# Fitting a nanobody to the mixed surface of NusG

A surface that places acidic side chains beside hydrophobic ones poses two chemical problems at once. A binder must cover the nonpolar groups closely enough to displace water, yet leave the carboxylates either solvated or paired with polar partners. The bacterial transcription termination/antitermination protein NusG presented such a site to a 113-residue nanobody. All structures and changes in binding described here came from computation, not experiment.

Target sequence: MSEAKWYVVHTYSGYENKVKVDIEKTIENRHLEDQILEVRVPLQEVAELKNGALKQVQKKMFPGYVLLNMVMNDDTWYVVRNTRGVTGFVGPGSKPVPLTEEEMLPLGIKKEEIQVDFAEGDTVVVTGGAWKDTVGVITALNVQKQTATINVELFGRETPVEISFAEIKQM

Starting nanobody: DVQLQASGGGSVQAGGSLRLSCVASQNIFEGAALGWYRQVPGSQRERVALIGSVIIMYAGSVEGRFTISRDNAKNSIYLQMNNLKPEDSAVYYCRAYKGRAYWGQGTQVTVSS

Modelled complex:
């Protein structure tokens, strides 16, 4: 029995969301929910500081590509290949090849987990992002999200902000 | 420890070309997800191009102008940058991911109008 794996299809630029919607409709109409599990347009989150608040915005990571978590067989291949705007599966010789584990991280399918010895009460410095060079004390940790909450001074007030483990270090 | 050495940066006028190279001190590129990233001071590091076993992908801002390639025998990856624009000015970093991330020290690209 084949298991679902992650595949990449190429689309015409600007067709990514239409392809996603059309495949999702076809999944529903043909009852393929157990075989085509997810259709994803690759996005990255970019943190922006707007009006004194940290805001996450989404940007297309790679235009012209759509990611699919699917069982590969003749029926699922045909559905995907025949969707308007799809030009083909990514892979050598036009053969669909599933993504490697190493490729899943930069595409946002898997998150990098950072092993840390941080604890509440530790003093840390922010090494990147909107809060770079800020020093603060950890008030909470979220290992699942890979973030720490630190208090920073904003407009004369102590304000909790959530910072990725990758952007802090102990002092 | 594995070191990545990026080179090939420099100053060029708009419309010009540069070729970046990144060499690893050990053979880690086979089976790795490899890429070029760039950063303007005060901004987050931006993904520019990726090359892996399956994928070759480009950011929309560089599609059609930049080409990523690799030579596993030389432990090297390259970024050919054509038709450069002032907004391409940044420090460019190579990255290899194989079990963990390895980063190069960066090479400066400056494009004048």
């Amino acid at each position: 029995m084949s298991e679902a794996k992650w595949y990449v299809v190429h689309t015409y630029s600007g067709y990514e969301n239409k392809v996603k919607v059309d495949i999702e409709k076809t999944i529903e109409n043909r009852h393929l929910e157990d075989q085509i599990l997810e259709v994803r347009v690759p996005l990255q989150e970019v943190a922006e500081l707007k009006n004194g608040a940290l805001k996450q915005v989404q940007k297309k990571m790679f235009p012209g590509y759509v990611l699919l978590n699917m069982v590969m067989n003749d029926d699922t291949w045909y559905v995907v290949r025949n969707t308007r705007g799809v030009t083909g599966f990514v892979g050598p010789g036009s053969k669909p090849v599933p993504l490697t584990e190493e490729e899943m991280l930069p595409l946002g399918i898997k998150k990098e987990e950072i092993q840390v010895d941080f604890a509440e009460g530790d003093t840390v410095v922010v090494t990147g992002g909107a809060w770079k060079d800020t020093v603060g004390v950890i008030t909470a940790l979220n290992v699942q999200k890979q973030t720490a909450t630190i208090n920073v001074e904003l407009f004369g007030r102590e304000t909790p902000v959530e910072i990725s483990f990758a952007e802090i270090k102990q002092m | 420890d594995v070191q990545l050495q990026a080179s090939g940066g420099g100053s060029v006028q708009a419309g010009g070309s540069l070729r970046l190279s990144c060499v690893a001190s050990q053979n880690i590129f086979e089976g790795a997800a490899l890429g070029w990233y760039r950063q303007v001071p005060g901004s987050q590091r931006e993904r520019v191009a990726l090359i892996g076993s399956v994928i070759i992908m480009y950011a929309g801002s560089v599609e059609g102008r930049f080409t990523i390639s690799r030579d596993n025998a030389k432990n090297s990856i390259y970024l050919q940058m054509n038709n450069l624009k002032p907004e391409d000015s940044a420090v460019y970093y190579c990255r290899a991911y194989k079990g963990r991330a390895y980063w190069g020290q960066g090479t400066q690209v400056t494009v004048s109008s």

Residues are numbered sequentially along each chain, not by an antibody scheme, and mutations always refer to the nanobody. Initially, its CDR2 lay across target V8, F62, Y65 and a helix bearing E103, P106 and L107, while CDR3 met E102, L105 and E112. Each variant was built on the baseline, the best design up to that point, and compared with it.

## Y58N + R95S

In CDR2, Y58 only grazed target M61, F62 and P63. In CDR3, R95 formed a salt bridge with target E112.

The predicted effect was positive, and the variant became the baseline. N58 remained peripheral, S95 had no steady partner, and G99 lost a backbone hydrogen bond to target E102. The framework gained contacts, with E46 packing against target V46 and the R47 backbone bonding to target Q44. These changes did not clearly explain the gain, but the salt bridge was evidently dispensable.

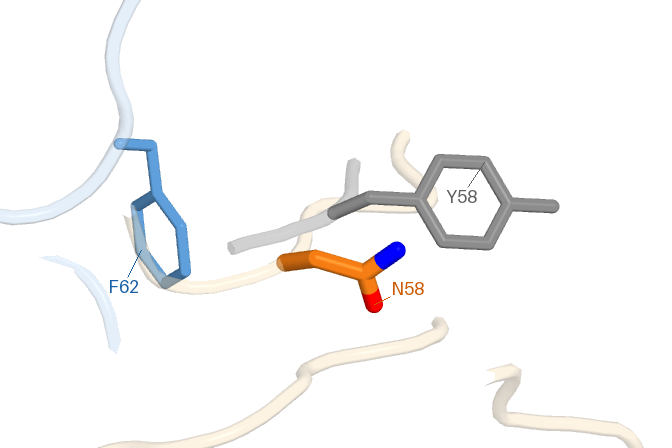
Y58N beside target F62, with the old side chain in gray, the new one in orange and the target in blue. The close-ups each come from a single predicted structure, whose polar contacts are dashed; the text counts only contacts that most of the models share.

## G52L + V54Y

Both positions lay in CDR2. G52 scarcely reached target E103, while V54 packed against target L99 and E103 and made a backbone hydrogen bond to the latter.

This variant ranked higher, and both mutations were kept. L52 packed against target E103 and L107, and Y54 lay on the target loop residues G91, P92 and V97. Nearby, I55 exchanged its contacts with target E103 for packing on Y65, and S53 gained a hydrogen bond to E103. The larger side chains probably buried more nonpolar surface, although their contributions could not be separated.

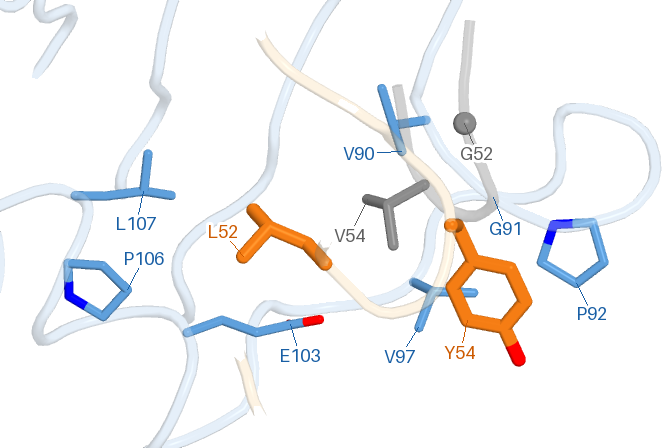
G52L + V54Y with target G91, P92, V97, E103 and L107.

## A33H + N58A

A33 in CDR1 packed against target E102 and E103, whereas N58 sat at the fringe of target M61, F62 and P63.

The predicted effect was neutral, so the baseline stood. H33 kept the packing and added a hydrogen bond to target E102, A58 remained marginal, and Y97 lost contact with target P106. A bond to an exposed carboxylate may do little more than replace one made by water.

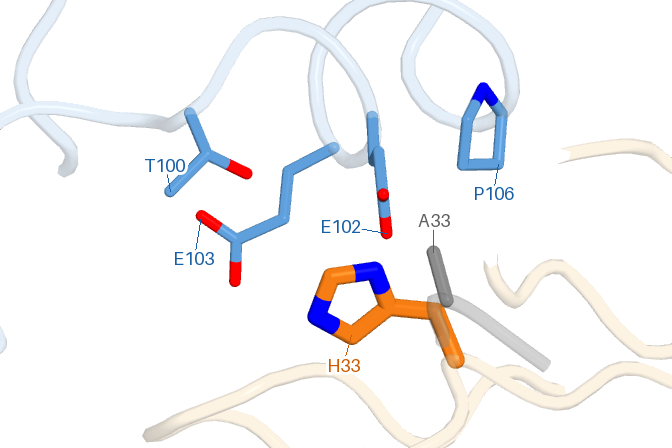
A33H near target T100, E102, E103 and P106.

## L52G + I55V

L52 covered target E103 and L107, and its CDR2 neighbor I55 rested on target Y65 and V90.

The variant ranked far lower and was discarded. G52 hardly touched the helix, V55 made only glancing contacts, and S53 lost a hydrogen bond to target E103. Shortening two hydrophobic side chains together probably left the loop underpacked, but this comparison could not apportion the loss.

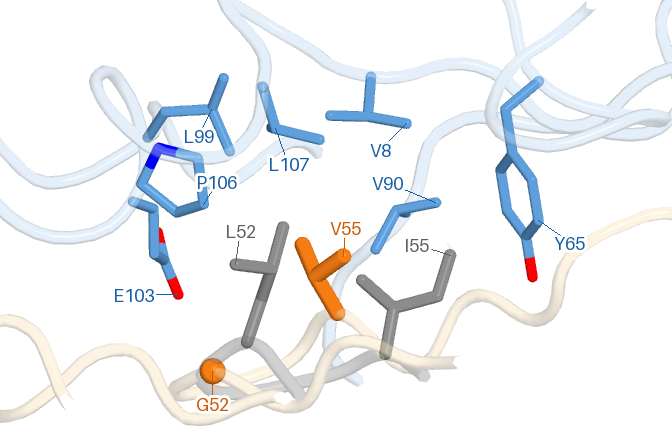
L52G + I55V among target Y65, V90, E103 and L107.

## I55Y + Y97T

I55 packed on target Y65 and V90, while Y97 in CDR3 lay along the target helix at E102, L105 and P106.

The predicted effect was strongly negative, and the nanobody could not be placed with confidence. Tyrosine may have been too bulky for position 55, or threonine too short to cover the helix. Without a reliable structure, both explanations remained conjecture.

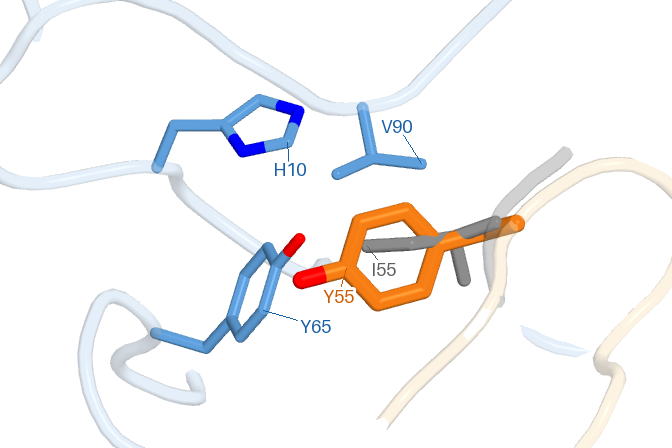
I55Y near target H10, Y65 and V90, with the variant laid onto the baseline pose.

## Y97D + R100S

These CDR3 mutations replaced Y97, which covered target E102, L105 and P106, and R100, which brushed target E112.

The pair ranked far below the baseline. The nanobody adopted a different pose, with D97 near target Y65, V90 and G91 and S100 without a steady partner. In the original pose, aspartate would have removed packing and brought a negative charge close to target E102, a plausible reason for the move.

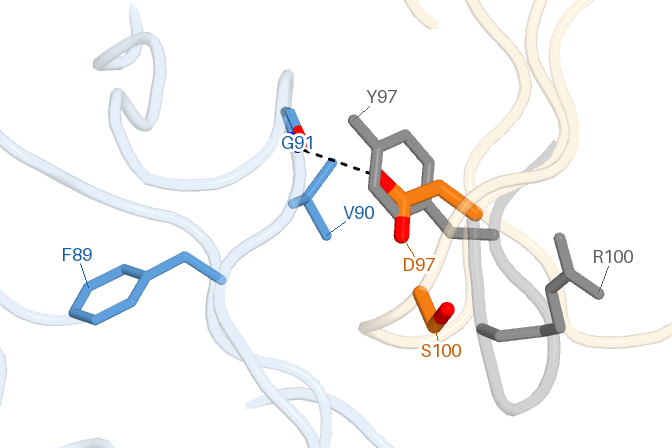
Y97D + R100S with target F89, V90 and G91, the old binder laid onto the new pose.

## Y54R + N58Y

Y54 lay against target G91, P92 and V97, and N58 made only light contact around target F62.

A strongly negative effect was predicted, together with a shift in pose. R54 retained only target V97, while Y58 grazed F62 and P63. Position 58 was peripheral with either residue, so suspicion fell on position 54, where a flexible, charged chain seemed a poor substitute for a ring against proline and valine.

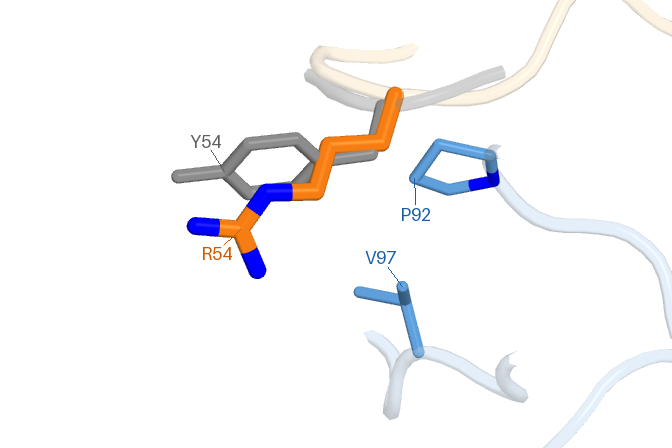
Y54R near target P92 and V97, with the old binder laid onto the new pose.

## S53R + N58Y

S53 in CDR2 hydrogen-bonded to target E103 through both its backbone and its side chain. N58 still skirted target M61, F62 and P63.

The variant ranked higher and became the baseline, restoring the original tyrosine at position 58. R53 kept the backbone bond, formed a salt bridge with target E103, packed against T100 and E103, and bonded to the backbone of target P98. Arginine's length and multiple donors probably let it serve all these partners, whereas Y58 again contributed little contact.

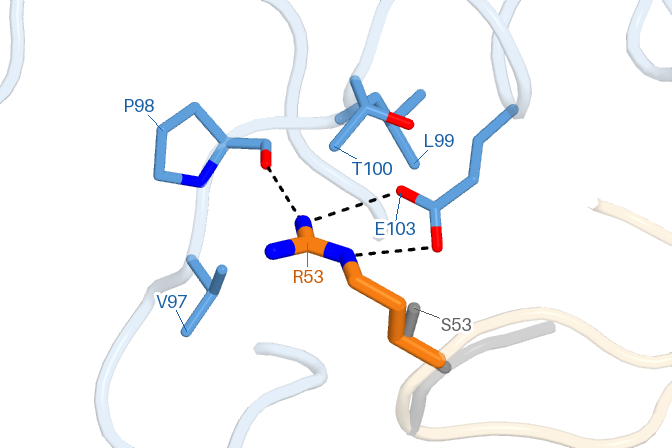
S53R beside target P98, T100 and E103.

## Y54R + R100S

In this baseline, Y54 still covered target G91, P92 and V97, while R100 had no persistent contact.

The predicted effect was strongly negative. Neither new residue held on to the target. Since position 100 had no contact to lose, and Y54R had now appeared in two much poorer variants, loss of the aromatic packing was the likeliest cause.

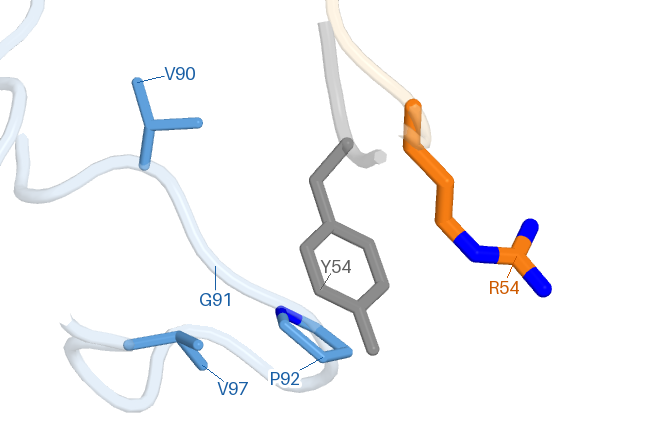
Y54R near target V90, G91, P92 and V97.

## L50I + I55V

Within CDR2, L50 packed on target F62 and P106, and I55 on target Y65 and V90.

These conservative mutations had a positive predicted effect and were carried forward. I50 added target L107 to its contacts, V55 kept both partners, and framework R47 gained packing on target P106. The altered branching may have improved the fit of a surface that was already hydrophobic. Valine could evidently serve at position 55, which pointed to L52G as the main liability in the earlier L52G + I55V variant.

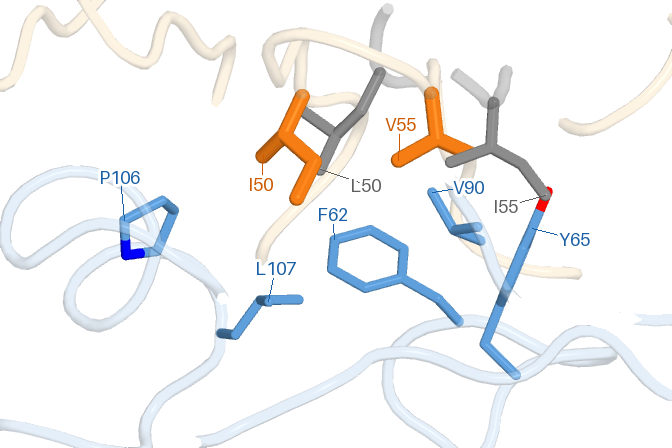
L50I + I55V against target F62, Y65, V90, P106 and L107.

## L52F + Y54N

L52 sat on target E103 and L107, and Y54 on the target loops at G91, P92 and V97.

This combination ranked far lower. F52 kept the leucine's partners and added target L99, but N54 made no steady contact, and R53 lost its hold on target P98 and T100. Removing the tyrosine ring again offered an explanation, although the bulkier F52 may also have disturbed its neighbor.

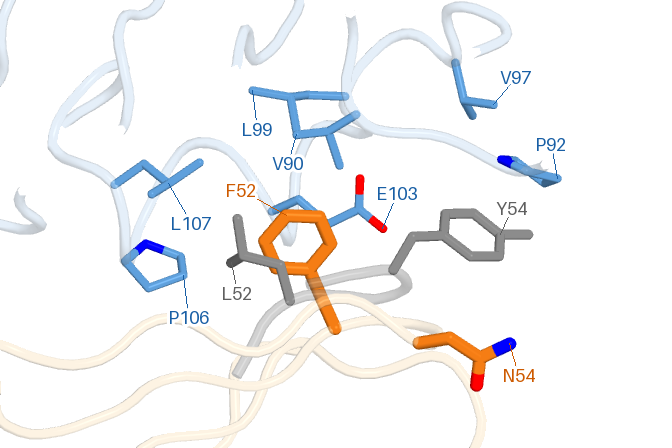
L52F + Y54N near target P92, V97, L99, E103 and L107.

## I56M + Y97Q

I56 in CDR2 barely reached target Y65, whereas Y97 packed on target E102, L105 and P106.

The variant ranked about level with the baseline, which was retained. M56 stayed marginal, and Q97 kept target E102 and L105 but not P106. An aromatic ring was thus not essential at position 97 in this setting. Glutamine, longer than threonine and uncharged unlike aspartate, perhaps covered enough of the helix.

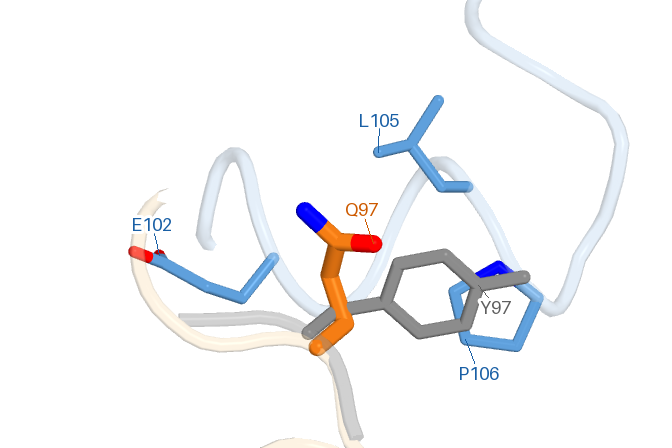
Y97Q beside target E102, L105 and P106.

## I50L + L52G

I50 contacted target F62, P106 and L107, sharing the last with L52, which also packed on target E103.

The predicted effect was strongly negative. L50 preserved all three contacts, but G52 left the helix almost untouched, and R53 lost its packing on target E103. As in the other variant carrying L52G, the missing side chain probably cost both direct contact and support for the adjacent residue.

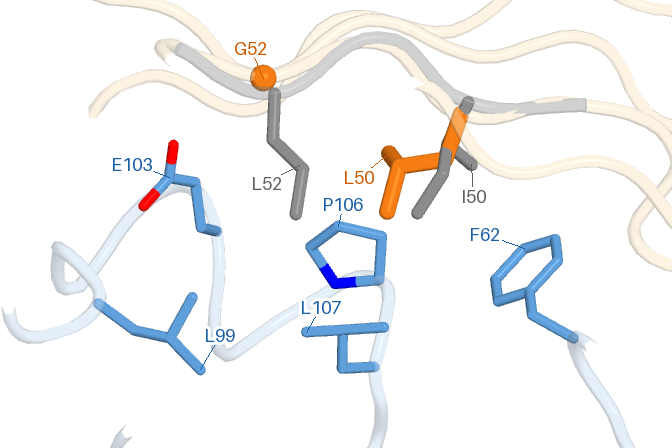
I50L + L52G with target F62, E103, P106 and L107.

## I50S + R53H

I50 lay on the hydrophobic target residues F62, P106 and L107. R53 engaged target P98, T100 and E103.

The variant ranked far lower, and no dependable pose emerged. Serine would put a small polar group against a nonpolar patch, while histidine is shorter than arginine and usually uncharged. Either change could have accounted for the result.

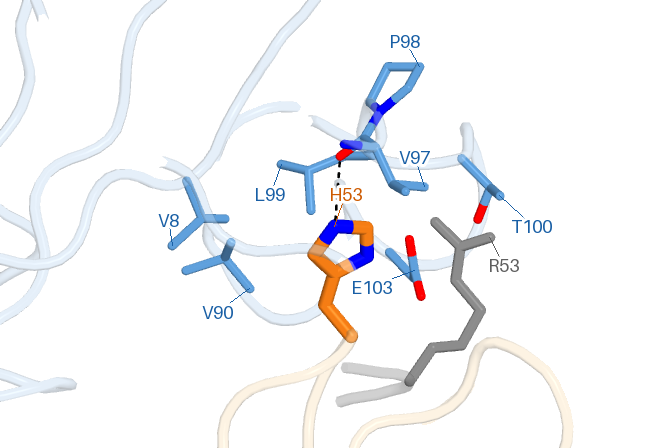
R53H near target P98, L99, T100 and E103.

## R53K + M57E

R53 bridged target E103 and the P98 backbone, while M57 in CDR2 nestled among target V8, F62, Y65 and L107.

Here the predicted effect was strongly negative, and the binding geometry was uncertain. Burying glutamate among hydrophobic residues would carry a steep desolvation cost. Lysine kept the positive charge but might not have reproduced arginine's hydrogen bonds, so the loss could not be assigned to M57E alone.

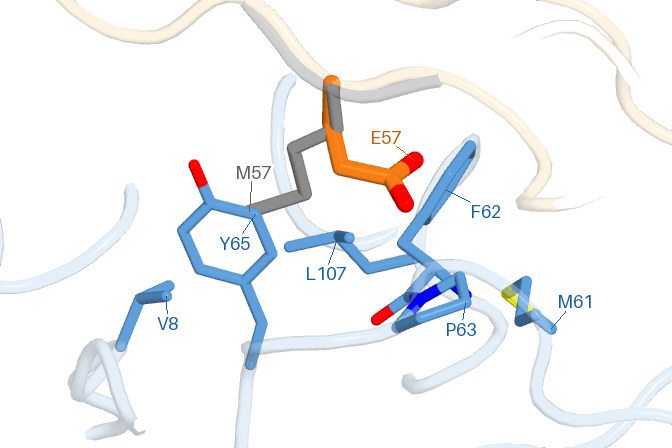
M57E among target V8, F62, Y65 and L107, with the variant laid onto the baseline pose.

## G99R + R100H

In CDR3, the G99 backbone hydrogen-bonded to target E102, and R100 lightly touched target E112.

The ranking was essentially unchanged, and the mutations were not kept. R99 only grazed target E102, and H100 had no steady partner. Placing an arginine near a glutamate had not produced a salt bridge, perhaps because these edge positions remained exposed to water.

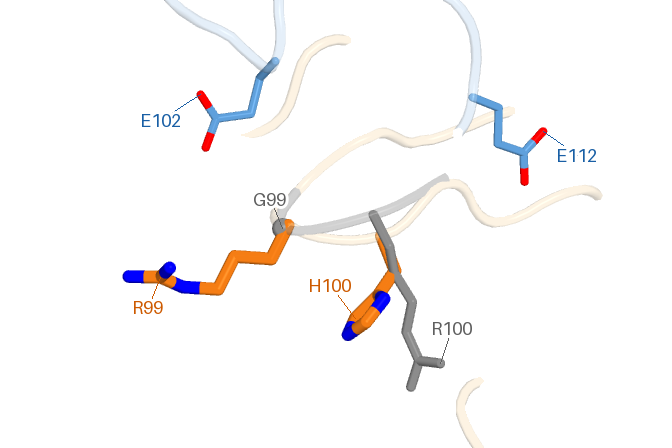
G99R + R100H near target E102 and E112.

## What the predictions favor on NusG

The best design carried L50I + G52L + S53R + V54Y + I55V + R95S. It ranked far higher than the starting nanobody, and its interface was predicted with confidence.

Final nanobody: DVQLQASGGGSVQAGGSLRLSCVASQNIFEGAALGWYRQVPGSQRERVAIILRYVIMYAGSVEGRFTISRDNAKNSIYLQMNNLKPEDSAVYYCSAYKGRAYWGQGTQVTVSS

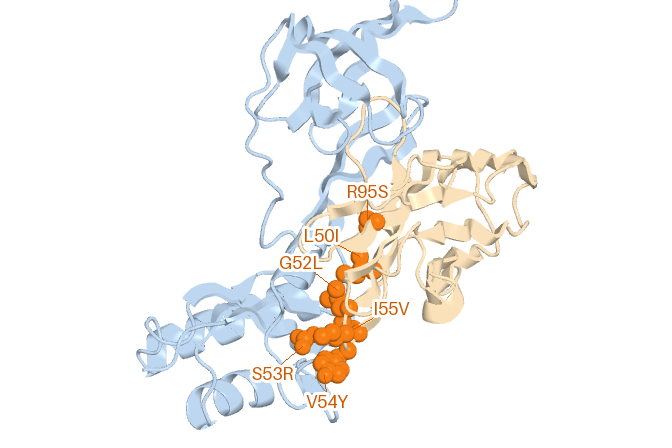
The final complex, with the target in pale blue, the nanobody in pale orange and side chains that differ from the start as orange spheres.

The predictions favored an interface centered on CDR2, with close hydrophobic packing from I50 on target F62, P106 and L107, from L52 on target E103 and L107, and from M57 among target V8, F62, Y65 and L107. Position 54 suited a tyrosine against target G91, P92 and V97, and position 55 a compact aliphatic residue against target Y65 and V90. The best-supported charge was R53, which combined a salt bridge to target E103 with packing and a bond to the target backbone.

Around this core, framework R47 contacted target Q44, M61, F62 and P106, and position 97 accepted tyrosine or glutamine along the helix. Positions 33, 56, 58, 99 and 100 appeared tolerant, and a salt bridge to target E112 was unnecessary.

Because mutations came in pairs, individual assignments remain inferences. The predictions argued most consistently against glycine at position 52 and against replacing the ring at 54 with arginine or asparagine. More tentatively, they disfavored polar or charged residues at 50 and 57, histidine or lysine in place of R53, a bulky ring at 55, and a short polar or acidic residue at 97.